The starting design is a 112-residue nanobody modelled against a diguanylate cyclase from Thalassovita, possibly just one domain of that protein.

Target sequence: MSTSEALATALSDAVKAHSAWKMRLRRAATSKEQNLPVDTICRDDCCKFGKWLYALPADIRNTADAQKVRALHADFHKEAGHVAQQINDAQFSTALDYLNGDNYTNTSRDLTRAVAAWKLNVLVKQSA

Starting nanobody, numbered sequentially along the chain rather than by an antibody scheme: EVQLVESGGGLVQAGGSLRLSCVASGITISSHMMAWYRQPPGNERDWVATIWGGLIGYADSVKGRFTVSRDNAKNTLYLQMNSLEPEDTATYYCWDFETDIWGQGTLVTVSS

The nanobody sits on a mostly helical surface. Binder M33 in CDR1, along with W95 and F97 in CDR3, gathers around target W52. In CDR2, the binder's own W52 and L55 cover a largely nonpolar patch that includes target L7, P57 and I60. Binder Y37 and T50 hydrogen-bond to the target backbone, while binder E44 and D100 form salt bridges with target R43 and K51, respectively.

All structures and changes in binding described here are computed, not measured. Each design mutates the template, meaning the best nanobody so far, and is compared with it.

The thing to know about W52M with F97Y is that the pair is predicted to strengthen the interaction with the target. In CDR2, tryptophan lay against target T3, A6, L7, W52 and I60, whereas the slimmer methionine touches L7, L56 and P57. In CDR3, tyrosine keeps phenylalanine's contacts with target A10, K48 and W52. A flexible chain may suit the nonpolar patch better, but the mutations cannot be credited separately here. Both enter the template.

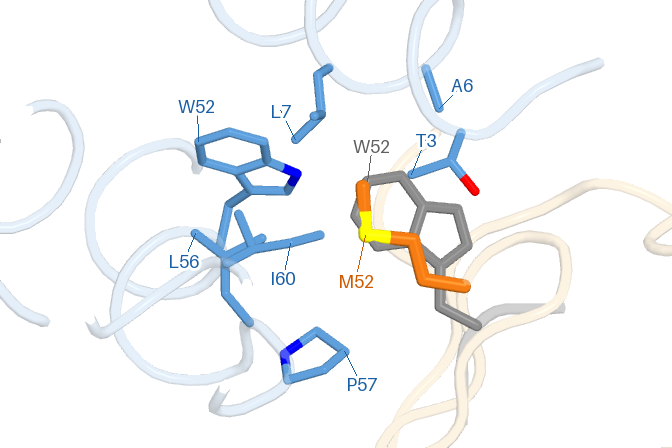
W52M beside target L7, W52, L56 and P57, with the old side chain in gray, the new one in orange and target residues in blue. These views use one predicted model apiece and draw its polar contacts as dashes; the description keeps to bonds found in a majority of the models.

The T50R mutation severely compromises predicted affinity. This CDR2 threonine hydrogen-bonds to the backbone of target A55 and nestles against A55 and P57. With arginine, the nanobody cannot be placed reliably, so its new contacts are unknown. A long, charged side chain probably has too little room here.

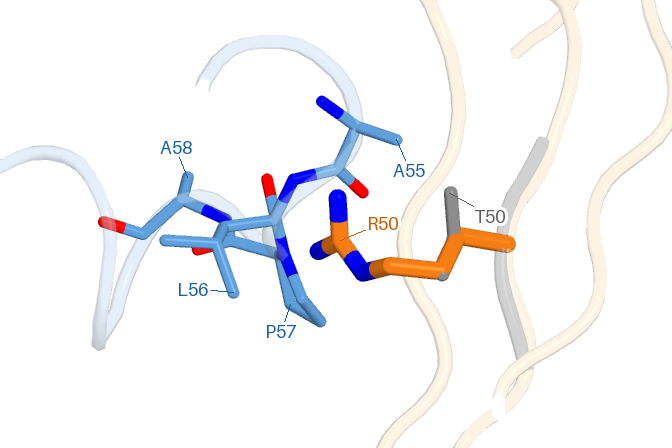
T50R overlaid on the template's pose, near target A55, L56 and P57.

Provided S31G and M33W are present, the binder's hold on the target is expected to loosen greatly. Both lie in CDR1, where S31 only grazes target M1 but M33 fits against target W52, A55 and L56. No dependable binding position emerges. Crowding by the bulky tryptophan is plausible, though the glycine could contribute.

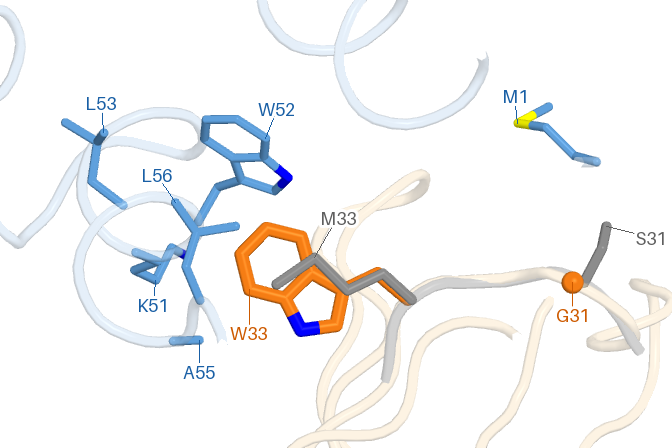
M33W and S31G overlaid on the template's pose, with target M1, W52, A55 and L56.

The computed affinity conferred by G57Q with Y97V trails the template's by a wide margin. Binder G57 in CDR2 just brushes target P57, while Y97 spreads across target A10, K48 and W52. The resulting complex is uncertain. Valine probably cannot span the ring's surface, and glutamine may add bulk where there is little space.

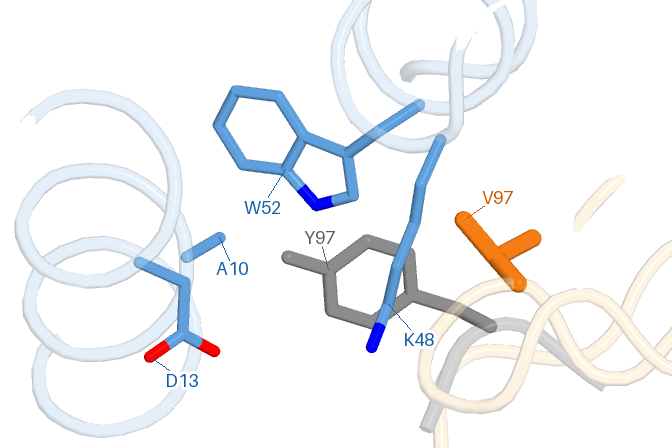
Y97V overlaid on the template's pose, among target A10, D13, K48 and W52.

Here M52N sharply lowers predicted binding. Methionine rests on target L7, L56 and P57, and the asparagine design finds no settled position. A shorter, polar side chain would cover these nonpolar residues poorly and bury an amide with few hydrogen-bond partners.

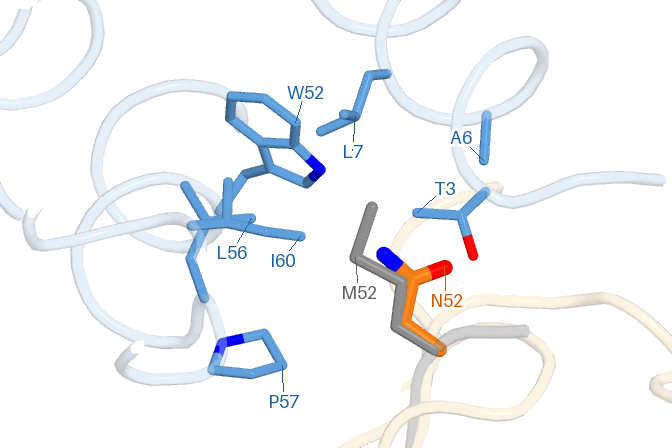
M52N overlaid on the template's pose, near target L7, W52, L56 and P57.

Flag on S31G with M52Y: a predicted affinity loss. The template's light touch on target M1 comes from S31, and its contacts with target L7, L56 and P57 from M52. The new arrangement is unclear. A rigid ring may fit the patch less well than methionine, although the effect of S31G is not separated out.

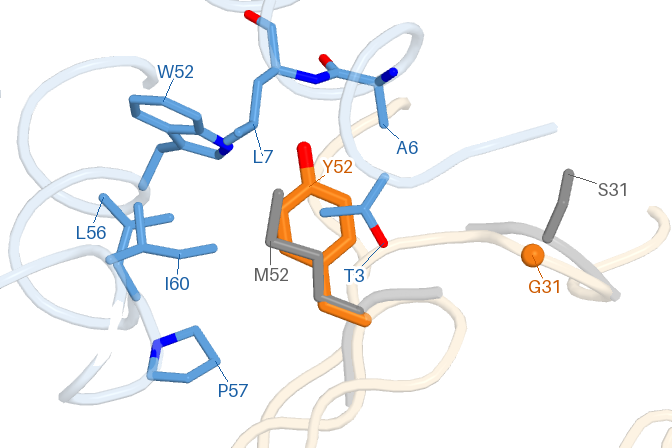
M52Y and S31G, shown with target L7, W52, L56 and P57.

The thing to know about Y97R with D100A is that the pair greatly weakens the modelled interaction. In CDR3, Y97 covers target A10, K48 and W52, and D100 leans on K48 while pairing with K51. The design has no trustworthy placement. Removing a negative charge and adding a positive one beside these lysines probably hurts, as may losing the ring.

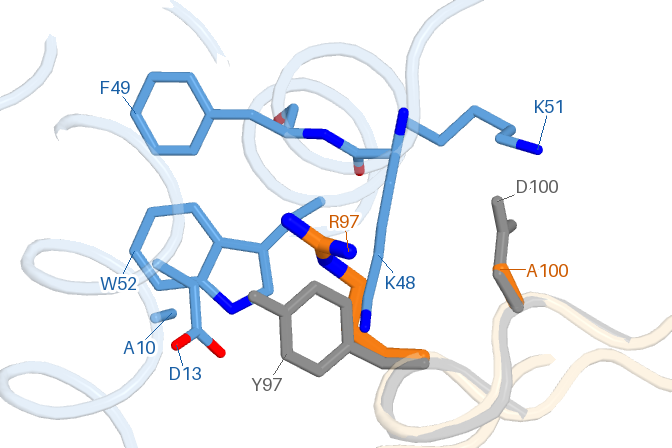
Y97R and D100A overlaid on the template's pose, with target A10, K48, K51 and W52.

The L55F mutation badly compromises predicted affinity. The CDR2 leucine tucks against target P57 and I60, while phenylalanine leaves the nanobody's position unresolved. Both side chains are hydrophobic, so size or shape is the likely problem.

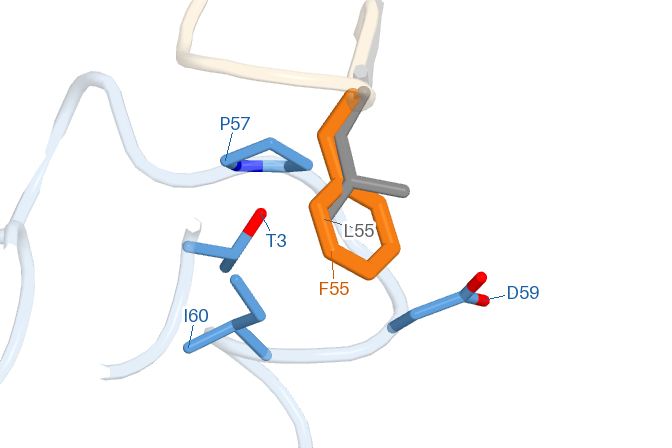
L55F beside target T3, P57 and I60.

With Y97V and D100Q present, the binder's modelled hold loosens markedly. Valine replaces the ring lying on target A10, K48 and W52, and neutral glutamine cannot reproduce the salt bridge to target K51. No reliable complex forms, and either loss could be responsible.

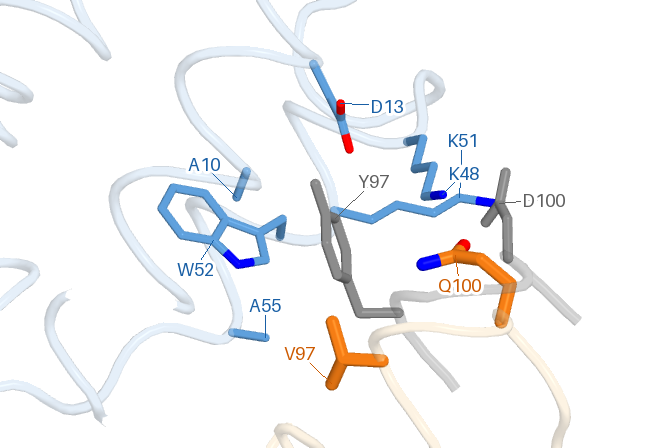
Y97V and D100Q among target A10, K48, K51 and W52.

The predicted affinity conferred by G54Q with W95K falls far below the template's. Binder G54 in CDR2 skims target T3, while W95 in CDR3 presses against target K51 and W52. The new contacts cannot be established. Lysine would give up a broad aromatic surface and put a positive charge near K51, though glutamine could also disturb CDR2.

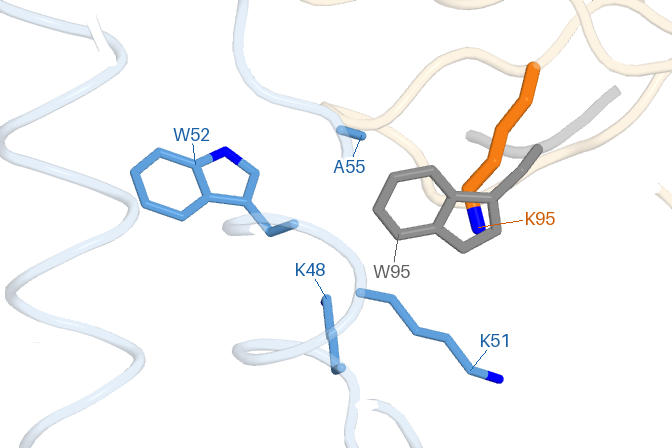
W95K near target K48, K51 and W52.

Here W95Q alone lowers computed binding substantially. Again the tryptophan that meets target K51 and W52 is gone, and again the nanobody lacks a well-defined position. Since glutamine is neutral, charge repulsion is not needed to explain a loss at this site. The large ring itself appears to matter.

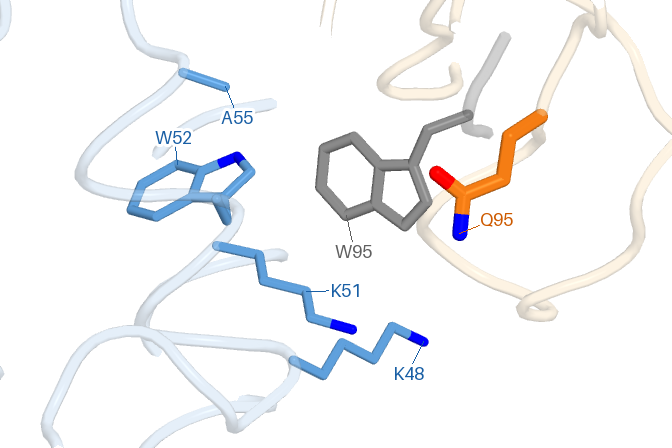
W95Q near target K48, K51 and W52.

Flag on M33N with T50Y: a large predicted affinity loss. In the template, both binder residues meet target A55, with M33 also reaching W52 and L56, and T50 reaching P57 and bonding to the A55 backbone. How the new design sits is uncertain. Asparagine offers less nonpolar surface, and tyrosine, like arginine earlier, may be too big for position 50.

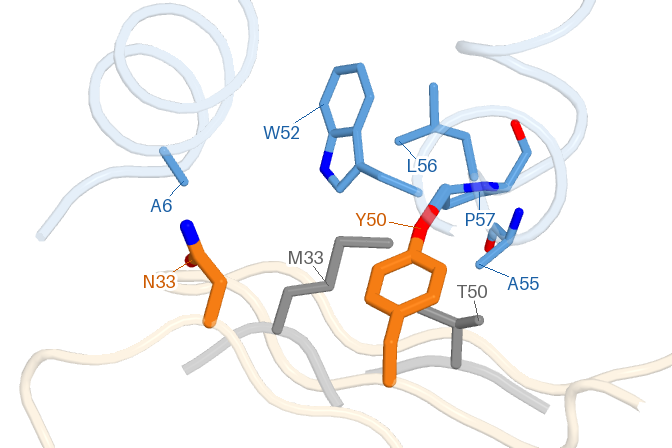
T50Y and M33N with target W52, A55, L56 and P57.

The thing to know about D100F is that it is expected to weaken the interaction considerably. Aspartate contacts target K48 and forms the salt bridge with K51, whereas phenylalanine yields no convincing placement. Together with the alanine and glutamine designs, this single mutation suggests that the negative charge is valuable.

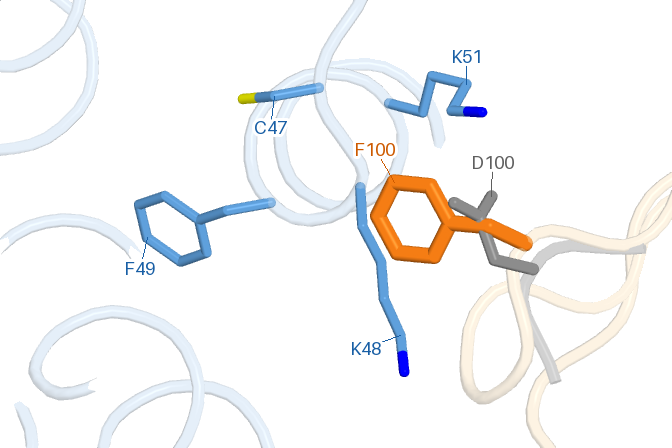
D100F overlaid on the template's pose, near target K48 and K51.

The S31G and E98Q mutations together greatly boost predicted affinity. In CDR1, glycine grazes target M1 just as serine did. In CDR3, glutamine keeps glutamate's backbone hydrogen bond to target K48, a bond that needs no side-chain charge. These unchanged contacts do not explain the gain, and neither mutation is tested alone. Both are carried forward.

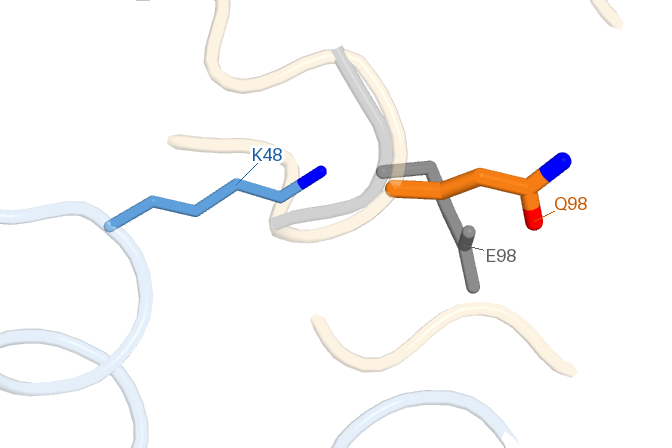
E98Q beside target K48.

Provided H32L is present, the binder's hold is predicted to tighten substantially. The CDR1 histidine had no consistent contact with the target, but leucine settles against target M1, A6 and T9. CDR2 gains too: binder M52 and G54 make backbone hydrogen bonds to target T3, and M52 now reaches target W52. Leucine seems to supply a missing nonpolar contact and help seat the neighbouring loop. It joins the template.

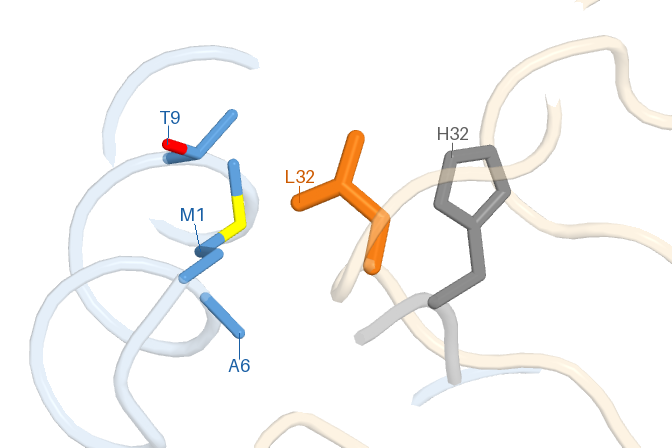
H32L with target M1, A6 and T9.

The modelled affinity conferred by M52W with I56T lags far behind the template's. Tryptophan touches target T3, A6, L7 and L56, but lacks methionine's backbone bond to T3 and its contact with target W52. Nearby in CDR2, threonine only brushes target P57, as isoleucine did. Binder L32 loses its contacts with target M1, A6 and T9, which new contacts from binder W47 to target R61 and binder T50 to target A55 apparently cannot offset.

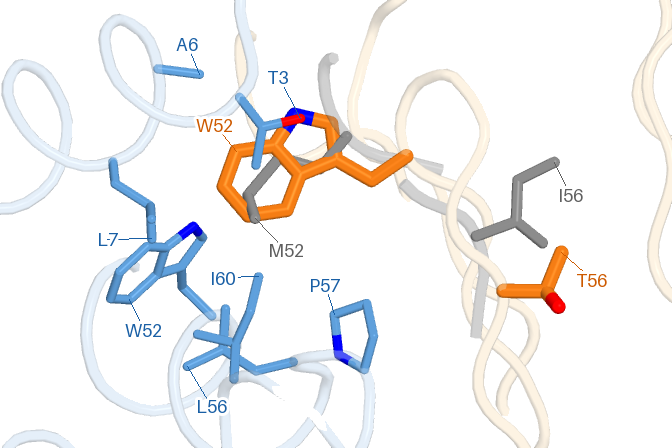
M52W and I56T with target T3, A6, L7, W52 and L56.

Here M52W by itself steeply lowers predicted binding, so I56T is not required for a loss. Tryptophan keeps target A6, L7 and W52 but gives up L56 and the backbone bond to T3. Binder L32 again comes away from the target, and binder E44 ends up near the like-charged target D45. The bulky ring probably shifts the nanobody enough to undo contacts elsewhere.

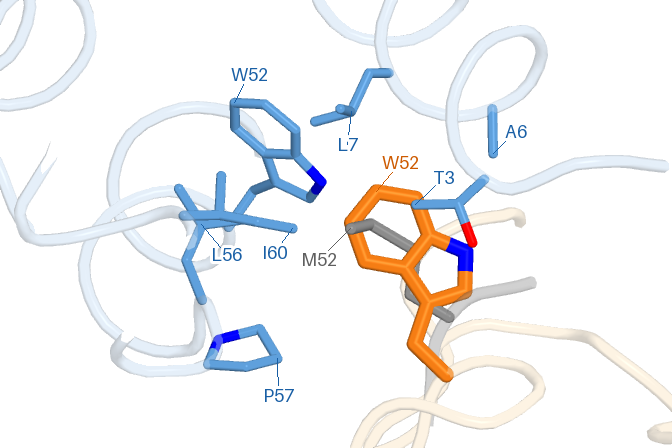
M52W with target T3, A6, L7, W52 and L56.

Flag on G54D with Y97I: a steep drop in expected affinity. Aspartate merely skims target T3, where glycine made a backbone hydrogen bond. In the current template, Y97 lies against target A10, K48 and W52, hydrogen-bonds to D13 and makes a backbone bond to K48. Isoleucine retains only W52. Binder T50 gains contact with target A55, but binder L32, W95 and W102 lose target A6, W52 and K51, respectively. Either mutation could be unseating the interface.

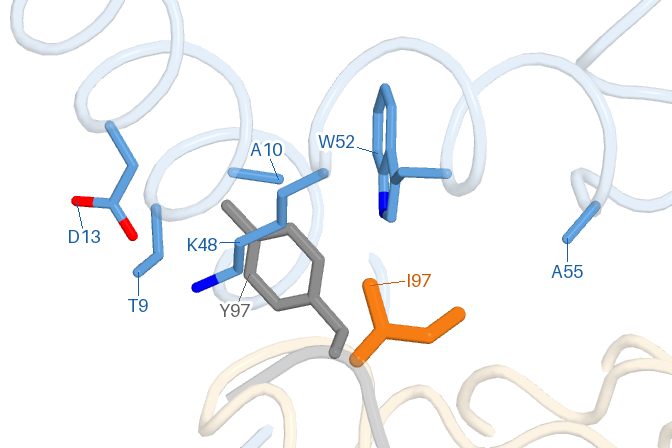
Y97I among target A10, D13, K48 and W52.

The best design overall is the template reached with H32L, carrying S31G, H32L, W52M, F97Y and E98Q. Its interface is modelled with confidence, and it is predicted to bind far better than the starting nanobody.

Final sequence: EVQLVESGGGLVQAGGSLRLSCVASGITISGLMMAWYRQPPGNERDWVATIMGGLIGYADSVKGRFTVSRDNAKNTLYLQMNSLEPEDTATYYCWDYQTDIWGQGTLVTVSS

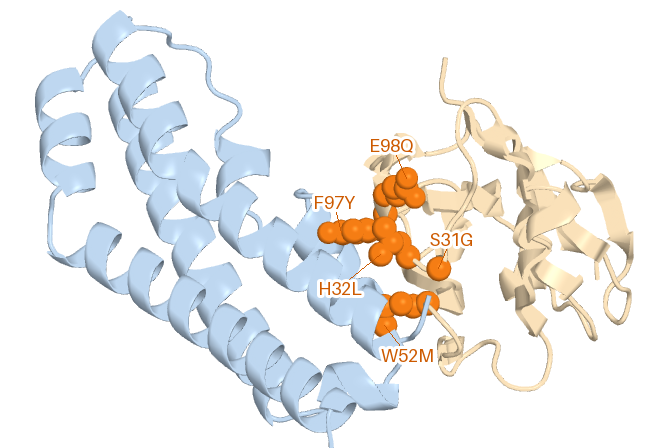
The whole final complex, with the target in pale blue, the binder in pale orange and side chains that differ from the start as orange spheres.

The predictions favor a binder that covers the target's nonpolar surface with closely fitting side chains. That means leucine at binder position 32 for target M1, A6 and T9, flexible methionine at 52 for target A6, L7, W52 and L56, and leucine at 55 for target T3, P57 and I60. Around target W52, they favor tryptophan at 95, methionine at 33 and tyrosine at 97, which also bonds to target D13. The evidence for 33 and 97 comes only from paired mutations.

On the polar side, they favor a small threonine at binder position 50 for the backbone of target A55, and aspartate at 100 for target K51. Glycine at 54 and glutamine at 98 provide backbone bonds, and glycine at 31 accompanies them, though none is tested alone. The framework contacts from binder Y37, E44, W47 and W102 remain in the final design but are never probed by mutation.

The changes to avoid, by these predictions, are bulky side chains at binder positions 50, 52 and 55, polar replacements at 52 and 95, loss of the acid at 100 and, more tentatively, loss of the ring at 97.